# Mutations in a minibinder against ribosomal protein uL22

The target is large ribosomal subunit protein uL22 from Acholeplasma laidlawii.

Target sequence: MEAKAIGKTIRIAPRKVRLVVDLIRGKNVKEAQAILMFTPRGASPVIAKVLDSAIANATHNLNLNPENLFVKEVWANESITMKRMLPRAKGSGHLIRKRTSHITVVVAERE

Starting binder: QEKIYGLKELMPELFKMREYVEDVELSDKQFIKVVQLMVELYMYFLKNGSVTEKQIKAIQKAVYRVVDAGNIDIDFDELLNQ

The predicted pose of the binder on its target:
């Protein structure tokens, strides 16, 4: 039995998210929460929120024991690219691209 | 006689370490190691119910050595048994 949660259109580039998700892959959920608590990156609180949602889905919807849950899968995929126009320097705007991510966390019971 | 810390004393010290790590530029290896040290101290507390001031100071010193010298060859269990 497993449960998942998805954080959609997170305003953080997938490359930056992947560093943090790699830290929690395979960890029990208590350790994963600790990792996210002590990892000082912008992605950490967002991933923690997604993880908490996955845990809640497992405990509330499937009646799984949170003490037996681990992060079975976690990944970030590229979502939309947001375009922003910076203030004009020479009479034209400067276009920048803000990459976003979909973050998926799957938790399961250890056997 | 060593001073024993509960959760109330431990958490501010862990967050001070996190704040310090946030303010410095680290390689991926340094970053992973300093996060590991903080997490392992916290997980040690959850398992054992307490930590000593000496143990906290040992971890803090290890974090500074990772940041300053890049020394990632650190044995967590050895630090805690000082």
């Amino acid at each position: 039995m497993e449960a998942k949660a998805i954080g959609k259109t997170i305003r953080i580039a997938p490359r930056k998210v992947r560093l943090v998700v790699d830290l929690i892959r395979g960890k029990n959920v208590k350790e994963a929460q600790a990792i996210l608590m002590f990892t000082p990156r912008g992605a950490s609180p967002v991933i923690a929120k997604v993880l908490d949602s996955a845990i809640a889905n497992a405990t509330h919807n499937l009646n799984l024991n949170p003490e037996n849950l681990f992060v079975k899968e976690v990944w970030a995929n590229e979502s939309i690219t947001m375009k922003r126009m910076l203030p004009r320097a020479k009479g034209s705007g400067h276009l920048i691209r803000k990459r976003t991510s979909h973050i998926t966390v799957v938790v399961a019971e250890r056997e | 006689q060593e001073k024993i810390y509960g959760l109330k004393e431990l958490m501010p010290e862990l967050f001070k370490m996190r704040e310090y790590v946030e303010d410095v530029e680290l390689s991926d290896k340094q970053f992973i190691k300093v996060v590991q040290l903080m997490v392992e101290l916290y997980m040690y507390f959850l398992k054992n119910g307490s930590v000593t001031e000496k143990q906290i100071k040992a971890i803090q010193k290890a974090v500074y050595r990772v940041v300053d010298a890049g020394n990632i060859d650190i044995d967590f269990d050895e630090l805690l048994n000082q």

All structures, and every gain, loss or lack of change in binding, are computed estimates rather than measurements.

## 1. R18→L/E22→M/M38→L/L46→I

In the starting binder, the initial reference, R18 on helix 1 hydrogen-bonds to the backbone of target M37 and touches target F38 and P40, while E22 also meets P40. On helix 2, binder M38 and L46 contact target F38 and K30, respectively. With these mutations, engagement will likely be severely impaired.

L18 and M22 keep the nonpolar contacts, but leucine's side chain cannot supply the hydrogen bond. Binder L38 only grazes F38, and I46 loses K30. Any of these losses could contribute.

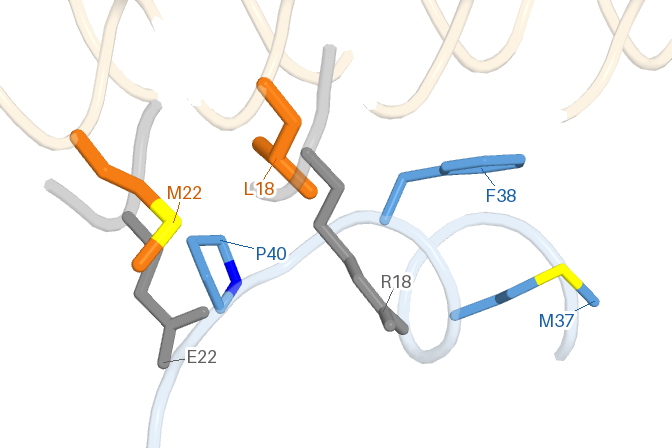
R18→L and E22→M beside target M37, F38 and P40, with old side chains in gray, new ones in orange and target residues in blue. Throughout, dashed lines are the polar contacts of just the one model drawn; the text follows the consensus of the predictions, so the two can differ.

## 2. L14→K/F15→Y/E22→K/I32→L

Binder L14 and F15 lie against target F38, with F15 also reaching M37. Binder E22 touches target P40, and I32 touches target L23. In silico, this combination should lower affinity sharply.

No reliable bound arrangement emerges. A charge and a hydroxyl beside the nonpolar F38 ring may be costly to bury, although the mutations cannot be judged separately.

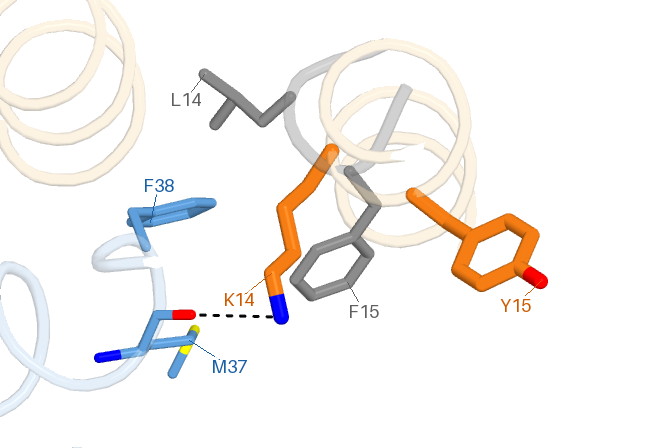
L14→K and F15→Y with target M37 and F38.

## 3. L14→K/F31→L/V35→F/Y42→F

Binder L14 and Y42 flank target F38, and Y42 also meets A34. Binder F31 spans target L19, T39, P40 and R41, while V35 lightly brushes I35 and F38 through P40. The mutant is predicted to engage much less strongly than the reference.

Its position on the target is uncertain. The lysine again puts charge near F38, and a phenyl ring may be too large for the central site that binder V35 occupies.

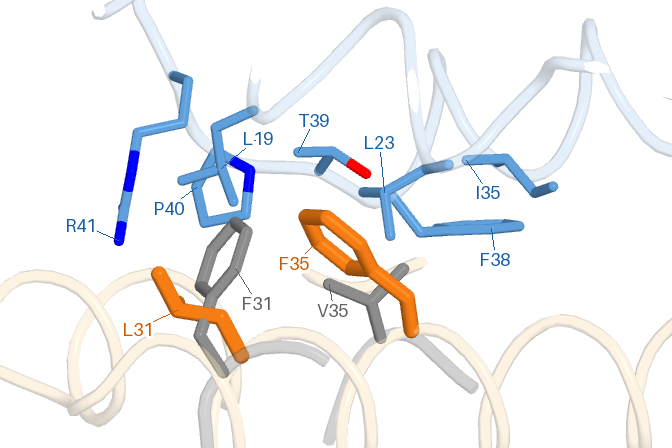
V35→F and F31→L, overlaid on the reference pose, with target L19, L23, I35 and F38 through R41.

## 4. L14→A/E22→P

Both mutations fall in helix 1, where binder L14 contacts target F38 and E22 contacts target P40. Next to the reference, this mutant is expected to bind worse.

A14 still touches F38, and the backbone of P22 hydrogen-bonds to target R41 while the P40 contact disappears. Alanine offers less nonpolar surface and proline can distort a helix, so either could outweigh the new bond.

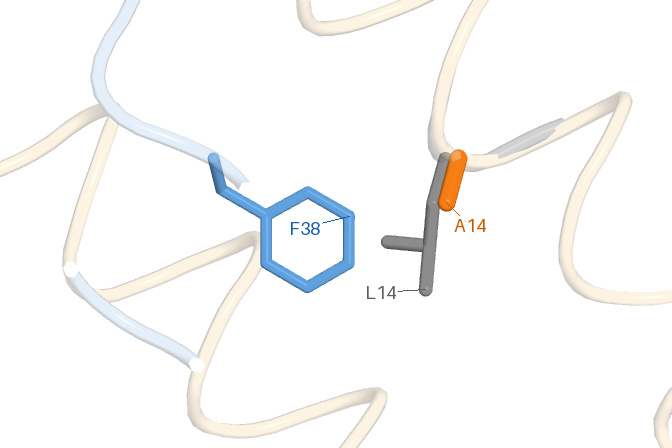
L14→A with target F38.

## 5. L14→F/V35→A/M38→L/M43→Q

Binder L14 and M38 both meet target F38, V35 sits loosely over the stretch from target I35 to P40, and M43 touches target E31. If the binder takes on these mutations, its engagement will likely be greatly weakened.

The model cannot place the mutant with confidence. Several side chains around F38 change shape together, which may spoil the fit even though they remain hydrophobic.

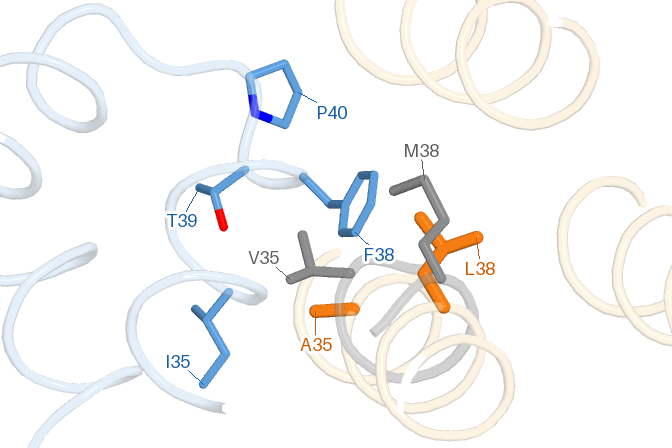
V35→A and M38→L, overlaid on the reference pose, with target I35, F38, T39 and P40.

## 6. E19→A/F31→M

Binder E19, on helix 1, has no lasting contact with the target. Binder F31, on helix 2, lies against target L19, T39, P40 and R41. In silico, the pair should raise affinity, and both mutations pass into the new reference.

A19 stays clear of the target, while M31 exchanges target T39 for L23. Binder D28 now reaches target L19 and V35 settles against I35, although R18 loses P40 and V39 loses F38. Flexible methionine may let helix 2 seat better than the rigid ring does, but an indirect effect of the helix-favoring alanine is also possible.

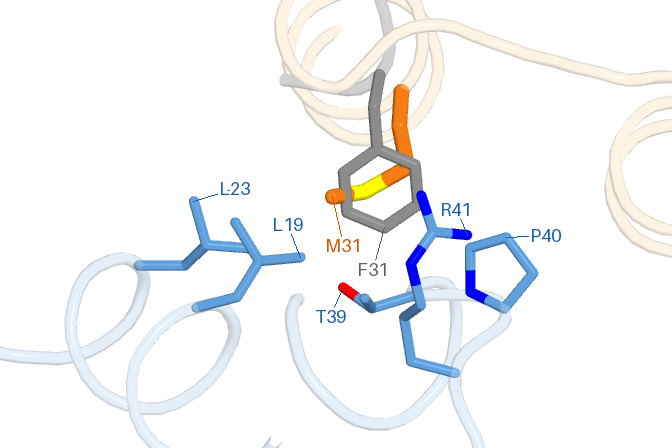
F31→M with target L19, L23, T39, P40 and R41.

## 7. M11→S/V35→W

In the new reference, binder M11 only skims target M37 and F38, whereas V35 rests against target I35 and T39. This mutant is computed to engage far less strongly than the reference.

It has no dependable docked structure. Tryptophan probably overfills a site that accommodates valine, though serine also removes nonpolar surface near F38.

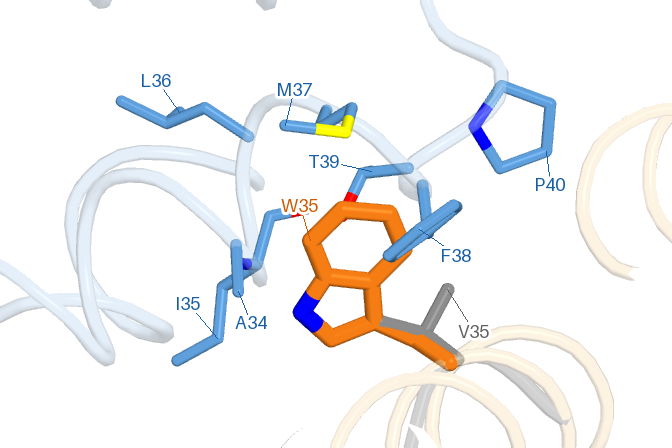
V35→W, overlaid on the reference pose, with target A34 through P40.

## 8. M11→Q/F15→W/E22→P/M31→W

Binder M11 lightly touches target M37 and F38, F15 contacts both more fully, and E22 meets P40. Binder M31 covers target L19, L23, P40 and R41. Next to the reference, the mutant is predicted to bind much worse.

Q11, W15 and P22 all lack stable contacts, and W31 retains only R41. The bulky indoles may hold the binder away from the surface, and proline may further disturb helix 1.

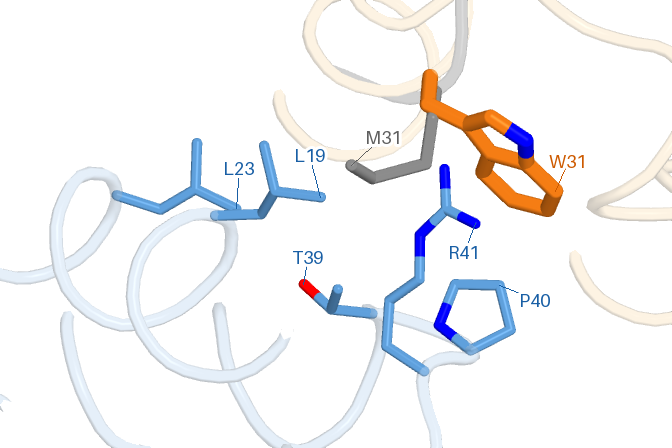
M31→W with target L19, L23, T39, P40 and R41.

## 9. E22→V/D28→E/V35→F/V39→I

Binder E22 touches target P40, and D28 touches target L19. Binder V35 and V39 share target I35, also reaching T39 and A34, respectively. With these mutations, engagement will likely be heavily impaired.

The predicted complex is unreliable. Every aromatic placed at binder position 35 so far accompanies this result, which suggests crowding, though none is tested alone.

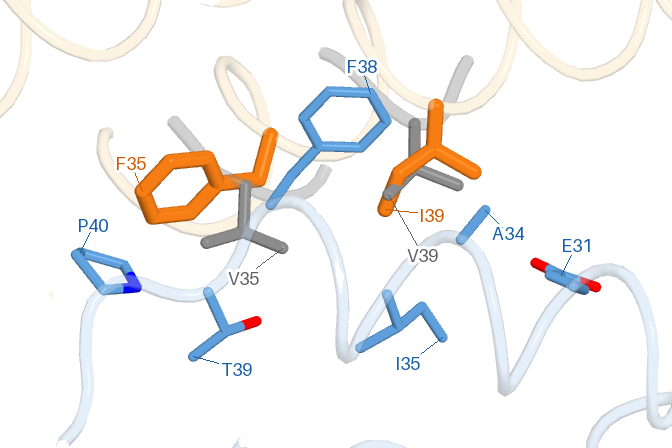
V39→I and V35→F with target E31, A34, I35 and F38 through P40.

## 10. V39→T/I72→V

Binder V39 contacts target A34 and I35, while I72 lies in a loop with no persistent target contact. In silico, these mutations should leave affinity about the same, and the reference is unchanged.

Binder T39 keeps I35 but loses A34, V72 remains off the interface, and F15 loses target F38. Threonine has nearly the size and branching of valine, which may explain why its hydroxyl is tolerated.

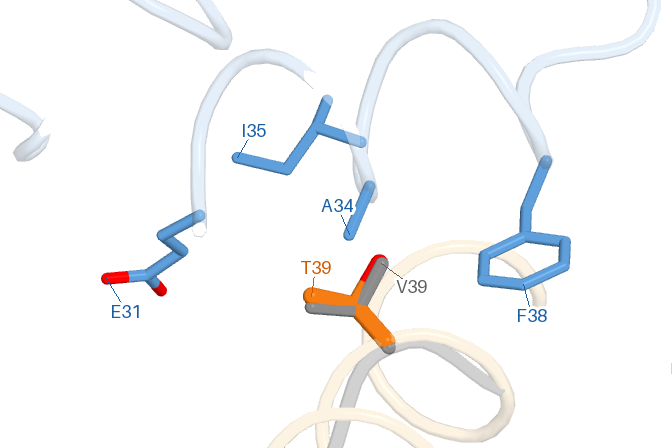
V39→T with target E31, A34, I35 and F38.

## 11. L14→Y/R18→W/Y42→F/M43→I

Binder L14, R18 and Y42 surround target F38, with R18 also bonding to the M37 backbone and Y42 touching A34. Binder M43 meets target E31. The mutant is modelled as engaging far more weakly than the reference.

No convincing binding mode is found. Large rings at binder positions 14 and 18 may crowd F38, and tryptophan is unlikely to reproduce arginine's hydrogen bond.

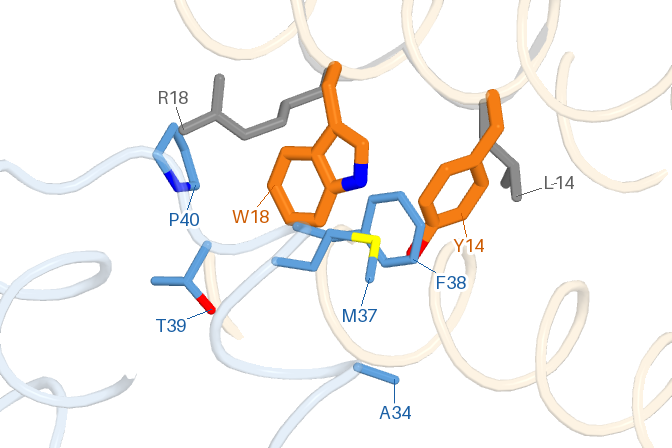
R18→W and L14→Y, overlaid on the reference pose, with target A34 and M37 through P40.

## 12. E22→S/L26→R/I32→M/Y42→A

Binder E22 contacts target P40, and the loop residue L26 brushes target R41. Binder I32 meets target L23, while Y42 covers A34 and F38. Next to the reference, this mutant is expected to bind far worse.

S22 and A42 make only marginal contact with P40 and F38, respectively, and R26 puts a positive charge near target R41. M32 retains L23, R18 regains P40, and V39 reaches target E31. Lost aromatic surface and charge repulsion plausibly outweigh these gains.

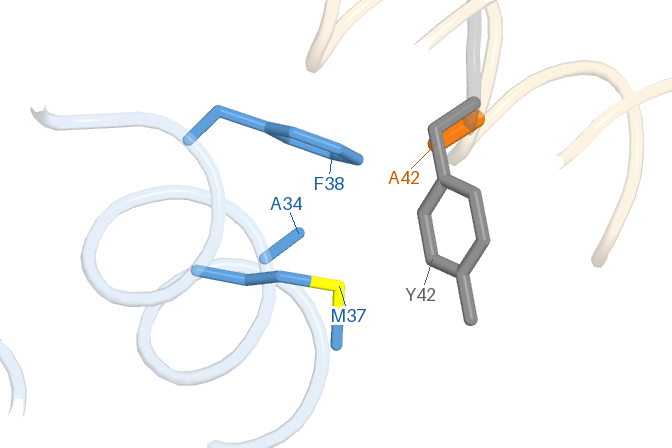
Y42→A with target A34, M37 and F38.

## 13. L26→I/V39→I

Binder L26 makes glancing contact with target R41, and V39 sits against target A34 and I35. If the binder takes on both isoleucines, its engagement will likely be impaired, so the reference stands.

The I26 backbone hydrogen-bonds to R41, and binder D28 forms a salt bridge with the same arginine. I39 adds target F38, but binder V35 loses I35. These mostly added contacts do not explain the decline, although the larger residue at 39 may shift helix 2.

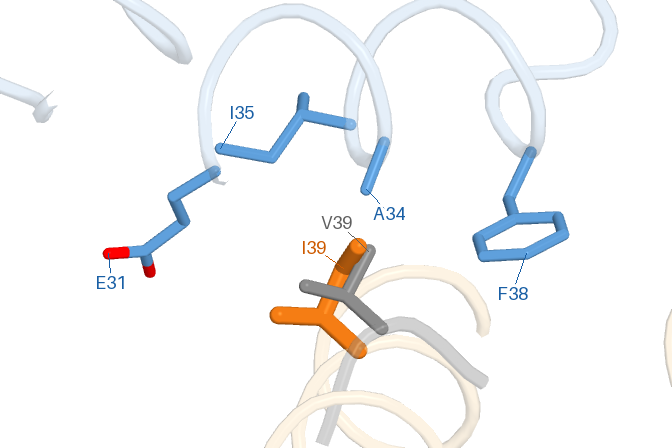
V39→I with target E31, A34, I35 and F38.

## 14. Q1→P/V39→T/V67→L/G70→A

Binder V39 touches target A34 and I35. Binder Q1 and G70, in loops, and V67, on helix 3, make no sustained contact. In silico, this set should lower affinity.

Binder T39 keeps only I35 and F15 loses target F38, just as in the roughly neutral mutant 10. The other new residues stay off the target. Contacts therefore do not account for the difference, which may arise within the binder's own fold.

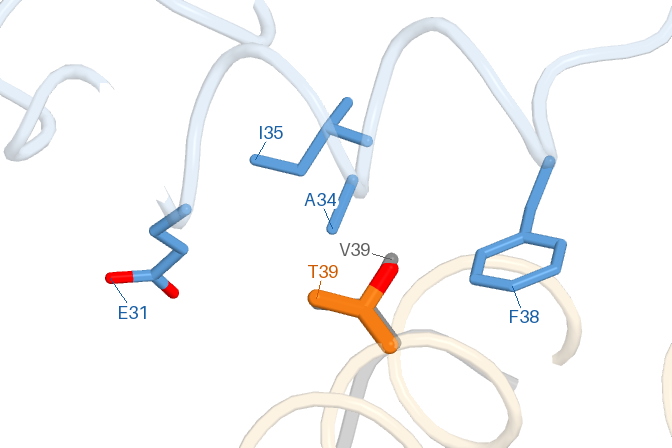
V39→T with target E31, A34, I35 and F38.

## 15. R18→E/E22→N

Binder R18 donates a hydrogen bond to the target M37 backbone and touches F38, while E22 lies against target P40. The mutant is predicted to engage less strongly than the reference.

E18 and N22 preserve the F38 and P40 contacts, but the hydrogen bond is gone, since a carboxylate cannot donate to a backbone carbonyl. That loss, shared with mutant 1, is the likeliest cause, though position 22 changes in both.

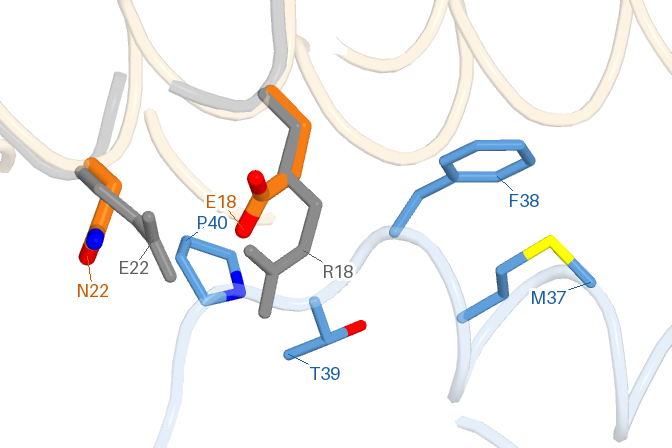
R18→E and E22→N with target M37, F38, T39 and P40.

## 16. L14→Q/F15→N/Y42→F/M43→R

Binder L14, F15 and Y42 border target F38, with F15 also touching M37 and Y42 touching A34. Binder M43 contacts target E31. Next to the reference, the mutant is computed to bind much worse.

Its placement is unresolved. Polar amides probably make a poor cover for M37 and F38, and any attraction between binder R43 and target E31 appears insufficient to compensate.

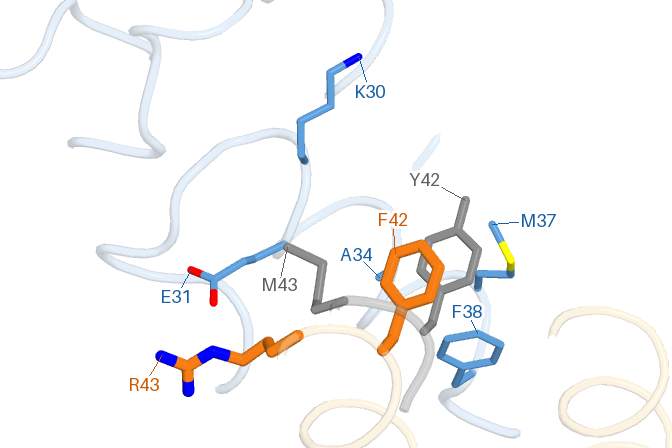
Y42→F and M43→R with target K30, E31, A34, M37 and F38.

## 17. D28→F/Q30→N/I32→V/V39→T

On helix 2, binder D28 touches target L19, I32 touches L23, and V39 touches A34 and I35, while Q30 has no regular contact. With these mutations, engagement will likely be enhanced, and the mutant becomes the reference.

F28 spans target L19 and L23, V32 keeps L23, T39 keeps I35, and N30 stays off the target. Binder R18 regains P40 and V35 gains F38, whereas F15 loses F38 and M31 loses L19. Replacing a carboxylate with a ring beside the target's leucines is a plausible source of the gain, especially as V39→T brings none in mutants 10 and 14. No mutant isolates D28→F, however.

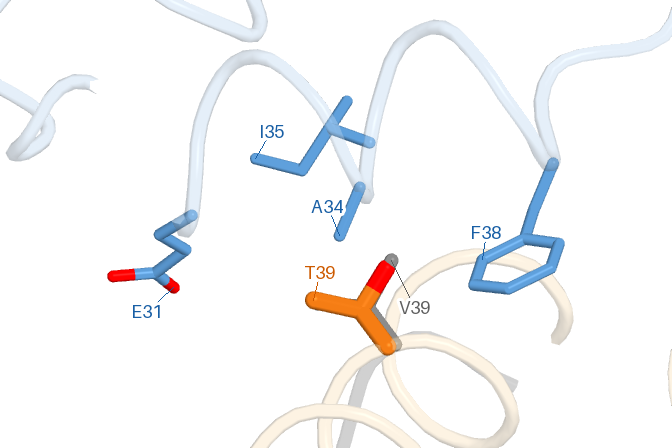
V39→T with target E31, A34, I35 and F38.

## Final design and what the target favors

Mutant 17 is the best design overall. It carries E19→A/D28→F/Q30→N/F31→M/I32→V/V39→T, has a confidently modelled interface and is predicted to bind better than the starting binder.

Final binder: QEKIYGLKELMPELFKMRAYVEDVELSFKNMVKVVQLMTELYMYFLKNGSVTEKQIKAIQKAVYRVVDAGNIDIDFDELLNQ

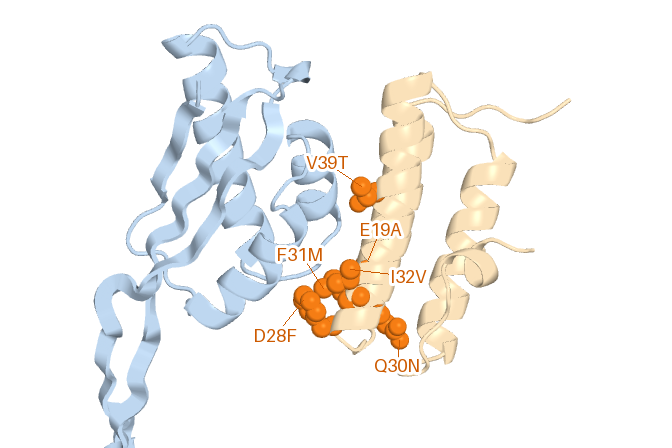
The final complex, with the target in pale blue, the binder in pale orange and side chains that differ from the start as orange spheres.

The predictions favor a largely nonpolar face built around target F38, which binder L14, R18, V35, M38 and Y42 enclose. Binder F15 covers neighboring M37, and R18 supplies a long hydrogen-bond donor to that residue's backbone. Binder E22 meets target P40, and M43 reaches target K30 and E31. At the target's L19 and L23, the favored design has an aromatic at binder position 28 and a modest aliphatic residue at 32, alongside a flexible methionine at 31 that contacts target T39, P40 and R41. Opposite target I35, small branched residues fit best: valine at binder position 35, and valine or threonine at 39.

Because mutations are always tested in groups, the features to avoid are inferences. The predictions disfavor aromatics at binder position 35, tryptophan at 31, proline at 22, polar replacements at 14 and 15, loss of R18 or of the ring at 42, and positive charge near target R41.